# Changing an antibody Fv against a Romboutsia XRE-family domain

The target was the helix-turn-helix domain of an XRE-family DNA-binding transcriptional regulator from Romboutsia: MTKELRKLRTDFDYTQSDLAELLGLKQTSSYSRKENGKVAFSIEEVKKLKQIFKLSTEDVVKIFLN

The starting binder was an antibody Fv: VH: QVQLVESGGGVVQPGRSLRLSCAASGFTSSLPFMHWVRQAPGKGLEWVALINIIGGKTYYSDSVKGRFTISRDNSKNTLYLQLKSLRPDDTAVYYCVGEDMIEGLNALVHWGQGTLVTVSS VL: DIQMTQSPSSLSASIGDRVTITCRASRHIEDYLNWYQHKPGRAPKLLIYEASKLHAGVPSRFSGSGSGTDFTFTISSLQPEDFATYYCQQYDGHPLAFGGGTKVDIK

Predicted starting complex, target first:
């Protein structure tokens, strides 16, 4: 999950701050902890990431359910 | 409120190039993607290309891959579509479209009025 | 690539009629489906997102249902302003895809 998310974020030229804003998180550190696997993403946050990164349902399963 | 205004359409011969522009106003930084969608005469809507708001990631339909280039100038709030190697079946009204990031994160909410491209010999 | 098969391609109806349009996806797309209205000379307008959620300001006579591969769009009582072409559009994956459209004409 962590490596895959970092690759996606860098492929889209997003900073962690950009993704914190897009997910409605108050602080960049809140996103950073989630990307580094310290805190889980909510279901709603995963749905947003799917649309933000243009992921298929299959991609979501591979990234978030393994 | 977001307003999108397309320009640059016209009549061109096959094999020629054209650049479409889309001026955005009222735009918020929360819109994740901008798109081009086209409609050929008597046909339905066809998605053409998308770009993220930062300009790092692009996707193209198979019908335009290798011929069209989507790009953005954030300092001017302007989206571009460079059309190369134009064919008669590229004749269409081209719409500039913005996704809504909040409730419509997954929906094409903001549409321009369109600009007509006619490719004929 | 995901193919969207929309039917019928056209229909004629009278004011007050119930109109039903269907869309079928070539693979399971959950509820990642939108419906748009398009009138000649105007930009397309979003009506329904997430298969069944009404966009703000859209009249309640419009509705959507379905999930997976089979989706339905309904106008419960057709009004004069509803004569238009309607499109479904999947967004479960790239490339995005529209259905072929359904033109709703006056009988």
């Amino acid at each position: 999950m962590t490596k895959e998310l970092r690759k996606l974020r860098t492929d889209f030229d997003y900073t962690q701050s950009d993704l914190a804003e897009l997910l409605g998180l108050k602080q960049t550190s809140s996103y950073s902890r989630k990307e580094n696997g310290k805190v889980a993403f909510s279901i709603e946050e995963v749905k947003k990431l799917k649309q933000i990164f243009k992921l298929s349902t299959e991609d979501v399963v591979k990234i978030f359910l393994n | 409120q977001v307003q999108l205004v397309e320009s640059g359409g016209g009549v061109v011969q096959p094999g020629r190039s054209l650049r479409l522009s889309c001026a955005a106003s009222g735009f918020t930084s929360s819109l994740p993607f901008m798109h081009w969608v086209r409609q050929a005469p008597g046909k339905g809507l066809e998605w053409v290309a998308l770009i993220n708001i930062i300009g790092g990631k692009t996707y193209y339909s198979d019908s335009v891959k290798g011929r069209f280039t989507i790009s953005r100038d954030n300092s001017k709030n302007t989206l571009y579509l460079q059309l190369k190697s134009l064919r008669p079946d590229d004749t269409a009204v081209y719409y500039c479209v913005g996704e809504d990031m909040i409730e419509g994160l997954n929906a094409l909410v903001h549409w321009g009025q369109g600009t007509l491209v006619t490719v004929s010999s | 690539d995901i193919q969207m098969t929309q039917s019928p391609s056209s229909l004629s109806a009278s004011i007050g009629d119930r109109v039903t349009i269907t869309c079928r996806a070539s693979r399971h797309i959950e509820d990642y489906l939108n419906w748009y209205q398009h009138k000649p000379g105007r930009a397309p307008k979003l009506l329904i997102y997430e298969a069944s959620k009404l966009h703000a300001g859209v009249p309640s006579r419009f509705s959507g249902s379905g999930s997976g591969t089979d989706f339905t769009f309904t106008i419960s009582s057709l009004q004069p302003e509803d004569f238009a072409t309607y499109y479904c559009q999947q967004y479960d994956g790239h490339p995005l895809a529209f259905g072929g459209g359904t033109k709703v004409d006056i009988k």

All structures and outcomes here were computed, so they describe a model's expectation of binding, with nothing measured. Numbering is sequential along each chain, and binder residues are labelled heavy or light.

The site joined two stretches of helix and loop. Target F12, D13 and Y14 faced CDR-H2, while the lysine-rich stretch from target K47 to T57 met both chains. There, heavy E99 formed a salt bridge with target K54, and light D92 formed one with target K50. Each mutant was made from the best design so far, the incumbent, and compared with it.

## CDR-H2 and the target's D13–Y14 loop

The heavy I54K mutant showed greatly improved predicted binding to the target. The isoleucine in CDR-H2 had rested against target D13 and Y14. Lysine kept those contacts and added a salt bridge to target D18. Its long hydrocarbon stem probably replaced the isoleucine's packing while its charged tip suited the acidic surroundings. This mutant became the incumbent.

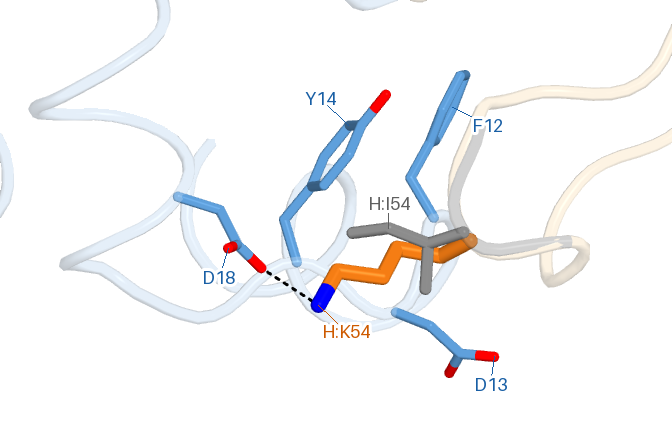
Heavy I54K, with the old side chain in gray, the new one in orange, and target F12, D13, Y14 and D18 in blue. Only one of the repeated predictions is pictured each time, with dashes for its possible hydrogen bonds; the text follows the consensus of the predictions, so the two can differ.

Per the model, binding after heavy I53L, heavy K54I and light D92I fell far below the incumbent's. Heavy I53 had lain against target Y14, while heavy K54 and light D92 had paired with target D18 and K50, respectively. The mutant could not be placed reliably, so its contacts were unknown, but removing both charges was a plausible cause.

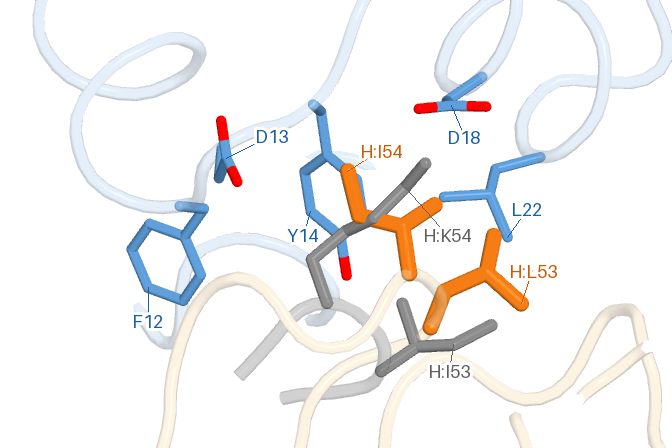
Heavy K54I and I53L beside target F12, D13, Y14, D18 and L22.

## Around target F12, K50 and K54

In the presence of heavy L50I, heavy Y59L and light D92E, modelled binding appeared diminished. Heavy position 50 only grazed target K54 with either side chain, whereas leucine at heavy 59 lost the tyrosine's packing against that lysine. In CDR-L3, light E92 kept the hydrogen bonds to target T57 but not the salt bridge to target K50. New packing between light H94 and target K54 apparently did not compensate.

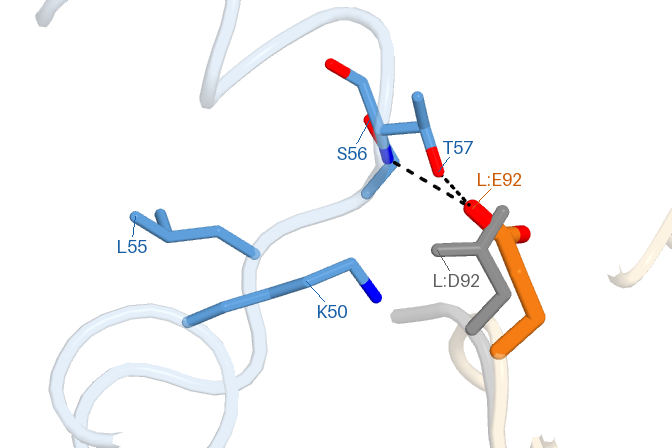
Light D92E with target K50, L55, S56 and T57.

Under heavy F33H and G56S, predicted affinity dropped steeply. Heavy F33, in CDR-H1, had nestled among target F12, I52 and K54, while heavy G56 had only brushed target D11, F12 and D13. Both replacements added polarity near target F12, but without a trustworthy complex or separate tests, neither could be singled out.

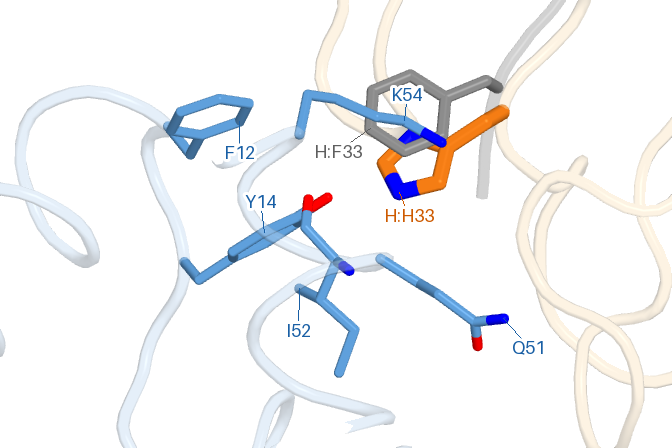
Heavy F33H among target F12, Y14, Q51, I52 and K54.

With heavy K54G, heavy Y59D and light D92N in place, computed binding was far weaker than the incumbent's. The changes removed the lysine paired with target D18, the ring lying against target K54 and the charge facing target K50. No dependable arrangement emerged, so the cost of each loss remained uncertain.

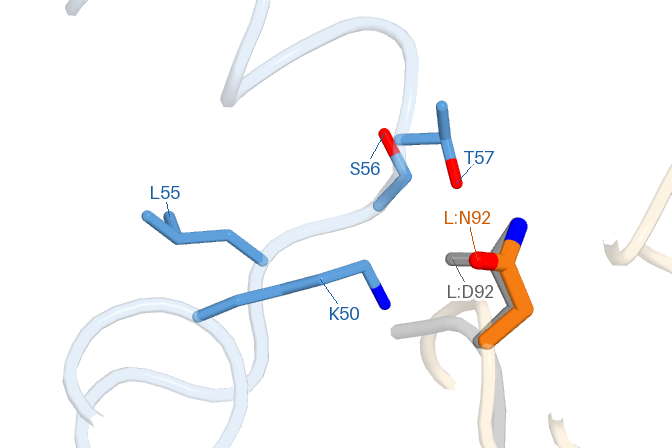
Light D92N, laid onto the earlier design's pose, with target K50, L55, S56 and T57.

The mutant carrying heavy L50I, heavy E99K and light Y91F showed sharply reduced predicted binding. Heavy L50 had scarcely reached target K54, and light Y91 had leaned on target Q51. The most drastic change was in CDR-H3, where heavy E99, a salt-bridge partner of target K54, became a lysine itself. Repulsion was a reasonable suspect, though the changes came together and the new contacts were unresolved.

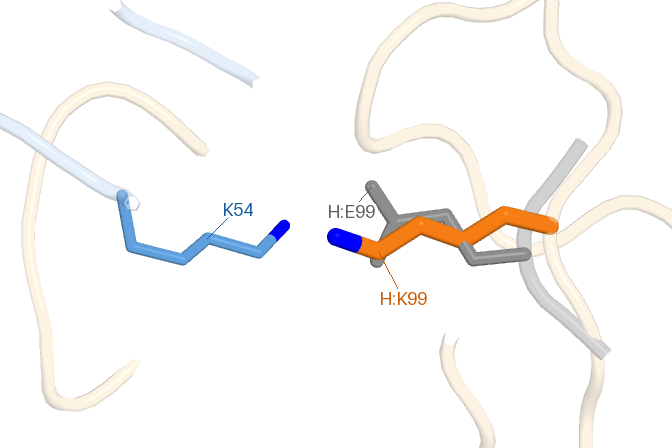
Heavy E99K, overlaid on the earlier design's pose, with target K54.

Per the model, binding after light D92E alone moved downward from the incumbent's. Glutamate preserved the packing against target S56 and the hydrogen bonds to target T57, including the backbone bond, but again lost the salt bridge to target K50. Since the charge was unchanged, the extra methylene probably put the carboxylate where it could no longer serve both partners.

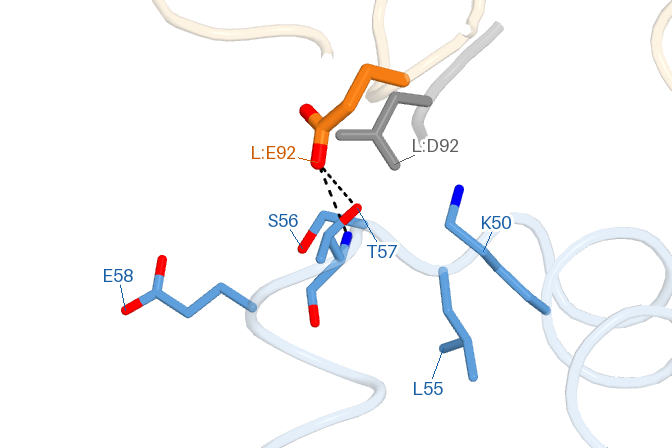
Light D92E beside target K50, L55, S56, T57 and E58.

In the presence of heavy F33N, N52G and K57V, predicted binding appeared greatly diminished. Heavy N33 only skimmed target F12 and K54, where the phenylalanine had packed. Glycine at heavy 52 gave up both packing against target F12 and a hydrogen bond to its backbone. Heavy V57 kept contact with target F12 and added target D11, and heavy L50 settled against target K54, but the looser hold around target F12 seemed to outweigh these gains.

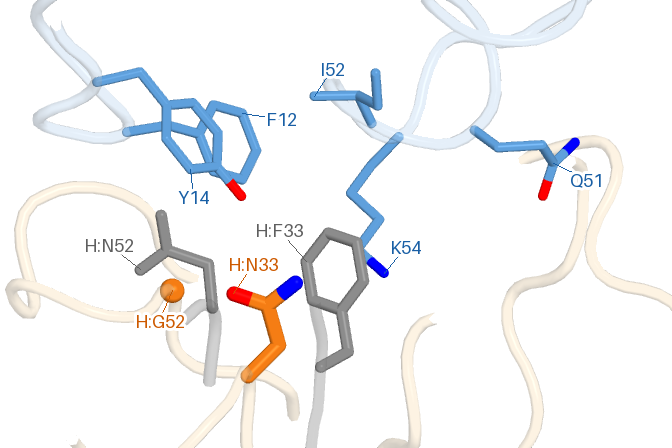
Heavy F33N and N52G with target F12, Y14, Q51, I52 and K54.

## CDR-L1 and the middle of CDR-H2

Under heavy G56A, heavy M101L and light Y32D, predicted affinity moved upward. In CDR-L1, light Y32 had simply packed against target K50, whereas aspartate formed a salt bridge with it. Alanine gave heavy position 56 a methyl group and firmer contact with target F12. Heavy L101 lost the methionine's contact with target I52, and light G93 gained a backbone-to-backbone hydrogen bond with target L55. Both charge pairing and added packing may have helped. All three changes passed into the new incumbent.

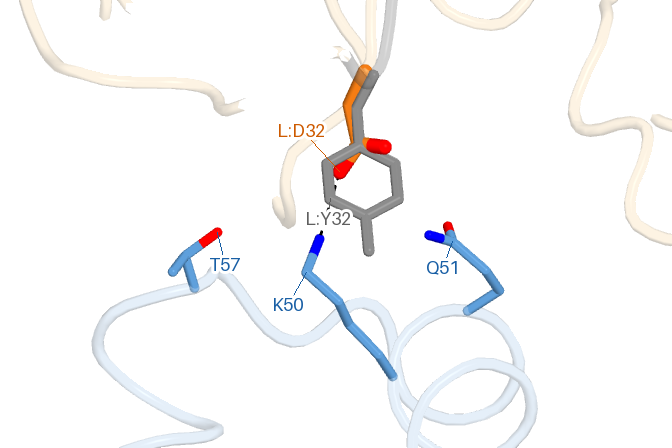
Light Y32D near target K50, Q51 and T57.

With heavy N52T in place, modelled binding was much weaker than the incumbent's. The asparagine had hydrogen-bonded to target Y14 and to the backbone of target F12. Threonine still touched target F12 but made neither bond, probably because its short, branched side chain could not reproduce the amide's reach. Heavy F33 and I53 also lost their packing against target F12 and Y14, respectively. New contacts from heavy K57 to target D11 and light H94 to target K54 did not make up the difference.

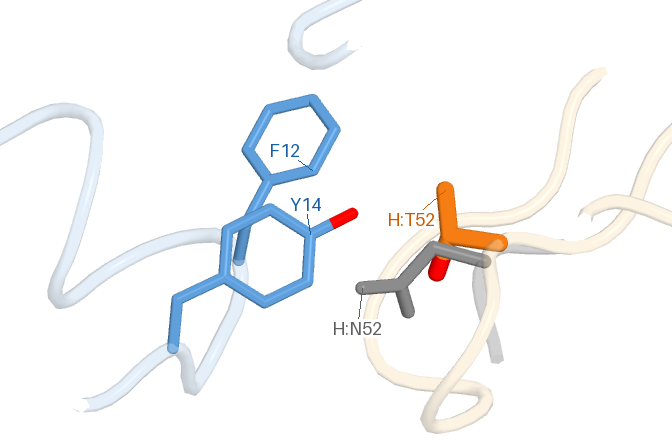
Heavy N52T beside target F12 and Y14.

The mutant combining heavy N52D and light L96A showed reduced predicted binding. Aspartate resembles asparagine in shape but lacks its hydrogen-bond donor, and it too kept the packing against target F12 while losing both bonds. Light A96 gave up a marginal contact with target K54. Elsewhere, heavy K54 bonded to the backbone of target D13, light Y91 left target Q51 to hydrogen-bond with target K54, and light K53 came near the like-charged target K47. The result fitted a need for the amide, without isolating it.

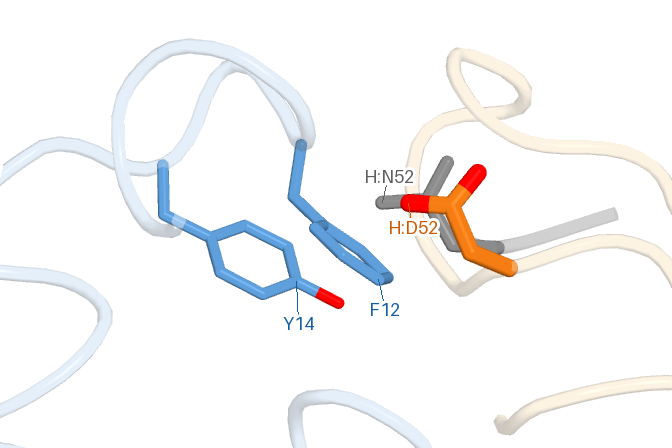
Heavy N52D with target F12 and Y14.

## The loops facing target K50, Q51 and K54

Per the model, binding after light Y91D moved neither up nor down to any clear degree. This CDR-L3 position exchanged packing against target Q51 for a salt bridge with target K54, while heavy N52 lost its hydrogen bond to target Y14. The gain and losses may have roughly cancelled, and the incumbent kept its tyrosine.

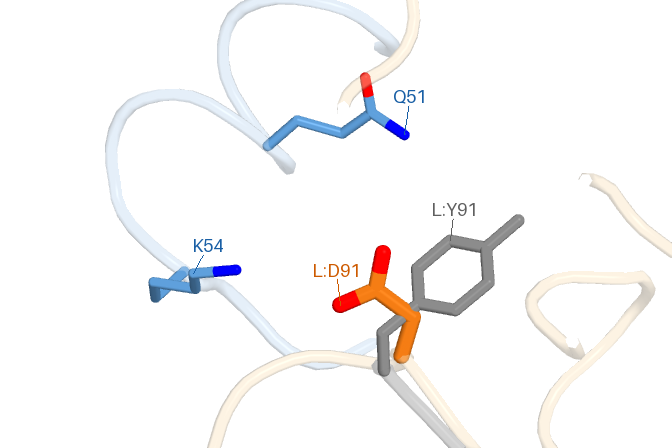
Light Y91D with target Q51 and K54.

In the presence of heavy I53A, heavy K57D and light D32L, computed binding appeared severely diminished. Heavy I53 and K57 had rested on target Y14 and F12, respectively, and light D32 had paired with target K50. Leucine could not sustain that salt bridge, and an aspartate near target D11 and D13 might have been repelled. These remained guesses, since the model found no convincing placement.

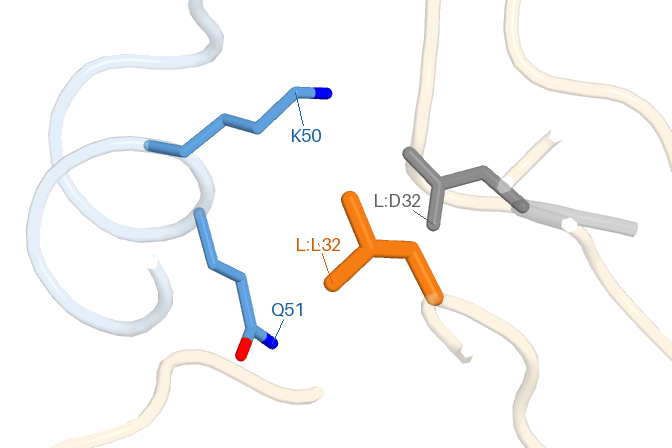
Light D32L near target K50 and Q51.

Under heavy F33D and light H94P, predicted affinity rose. Heavy D33 gave up the ring's packing against target F12 and I52, but stayed against target K54 and formed a salt bridge with it. In CDR-L3, proline packed against that same lysine, which the histidine had only grazed. Heavy K57 gained contact with target D11, heavy Y59 with target K54, and the heavy L105 backbone bonded to target Q51. In exchange, heavy I53 left target Y14, light Y91 left target Q51, and light G93 lost its bond to target L55.

Unlike the histidine and asparagine tried at heavy 33, aspartate offered a negative charge, which may have repaid the lost packing, though none was tested alone. Both changes were carried into the new incumbent.

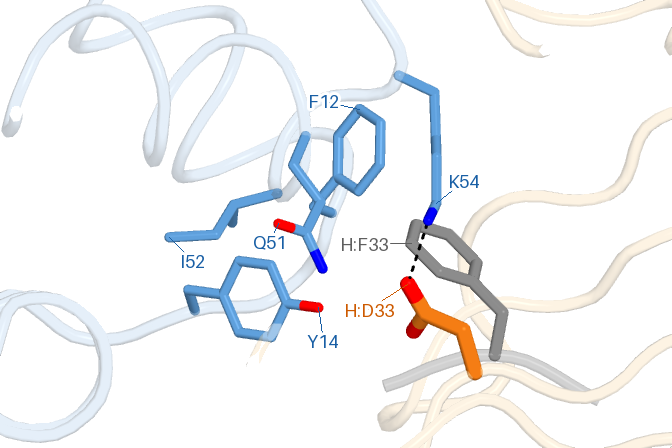
Heavy F33D among target F12, Y14, Q51, I52 and K54.

With heavy N106P in place, predicted binding was weaker than the incumbent's. Proline touched target Q51 as the asparagine had, but neighbouring heavy L105 lost its backbone hydrogen bond to that residue. Light Y91 also lost packing against target K54, although heavy I53 returned to target Y14. Proline's ring restricts the backbone and may have shifted CDR-H3 away from a useful shape.

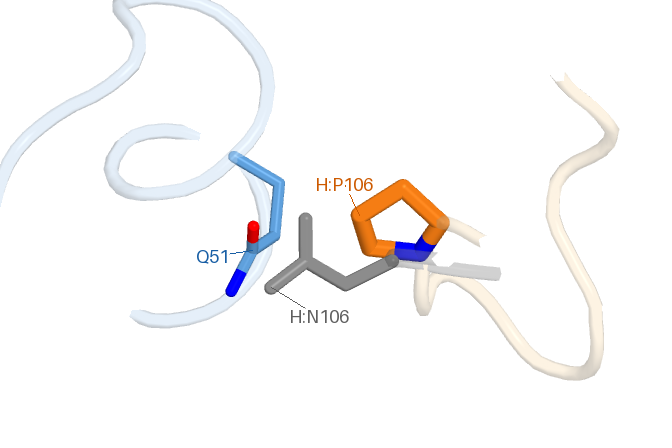
Heavy N106P beside target Q51.

## The interface as a whole

The best design carried heavy F33D, I54K, G56A and M101L with light Y32D and H94P, and its predicted binding was far stronger than that of the starting Fv.

Its sequence was: VH: QVQLVESGGGVVQPGRSLRLSCAASGFTSSLPDMHWVRQAPGKGLEWVALINIKGAKTYYSDSVKGRFTISRDNSKNTLYLQLKSLRPDDTAVYYCVGEDLIEGLNALVHWGQGTLVTVSS VL: DIQMTQSPSSLSASIGDRVTITCRASRHIEDDLNWYQHKPGRAPKLLIYEASKLHAGVPSRFSGSGSGTDFTFTISSLQPEDFATYYCQQYDGPPLAFGGGTKVDIK

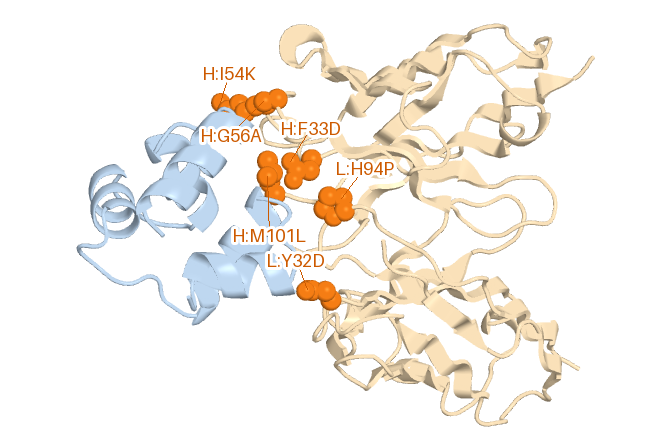
The whole final complex, with the target in pale blue, the binder in pale orange, and side chains that differ from the start as orange spheres.

In this confidently modelled interface, the predictions favored well-placed opposite charges. The clearest case was lysine at heavy 54, reaching target D18. Aspartates at light 32 and 92 paired with target K50, the latter also bonding to target T57. Heavy D33 and E99 paired with target K54, surrounded by heavy L50 and Y59 and light Y91 and P94, although another acid at light 91 brought no clear benefit.

Around target F12 and Y14, they favored the asparagine amide at heavy 52, with heavy A56 and K57 packing nearby. At target Q51, they favored a CDR-H3 backbone able to hydrogen-bond through heavy G104 and L105.

The changes to avoid, on these predictions, were lengthening light D92, replacing the heavy N52 amide and putting proline at heavy 106. Mutants with several changes also argued, less directly, against removing or reversing the charges facing target D18, K50 and K54.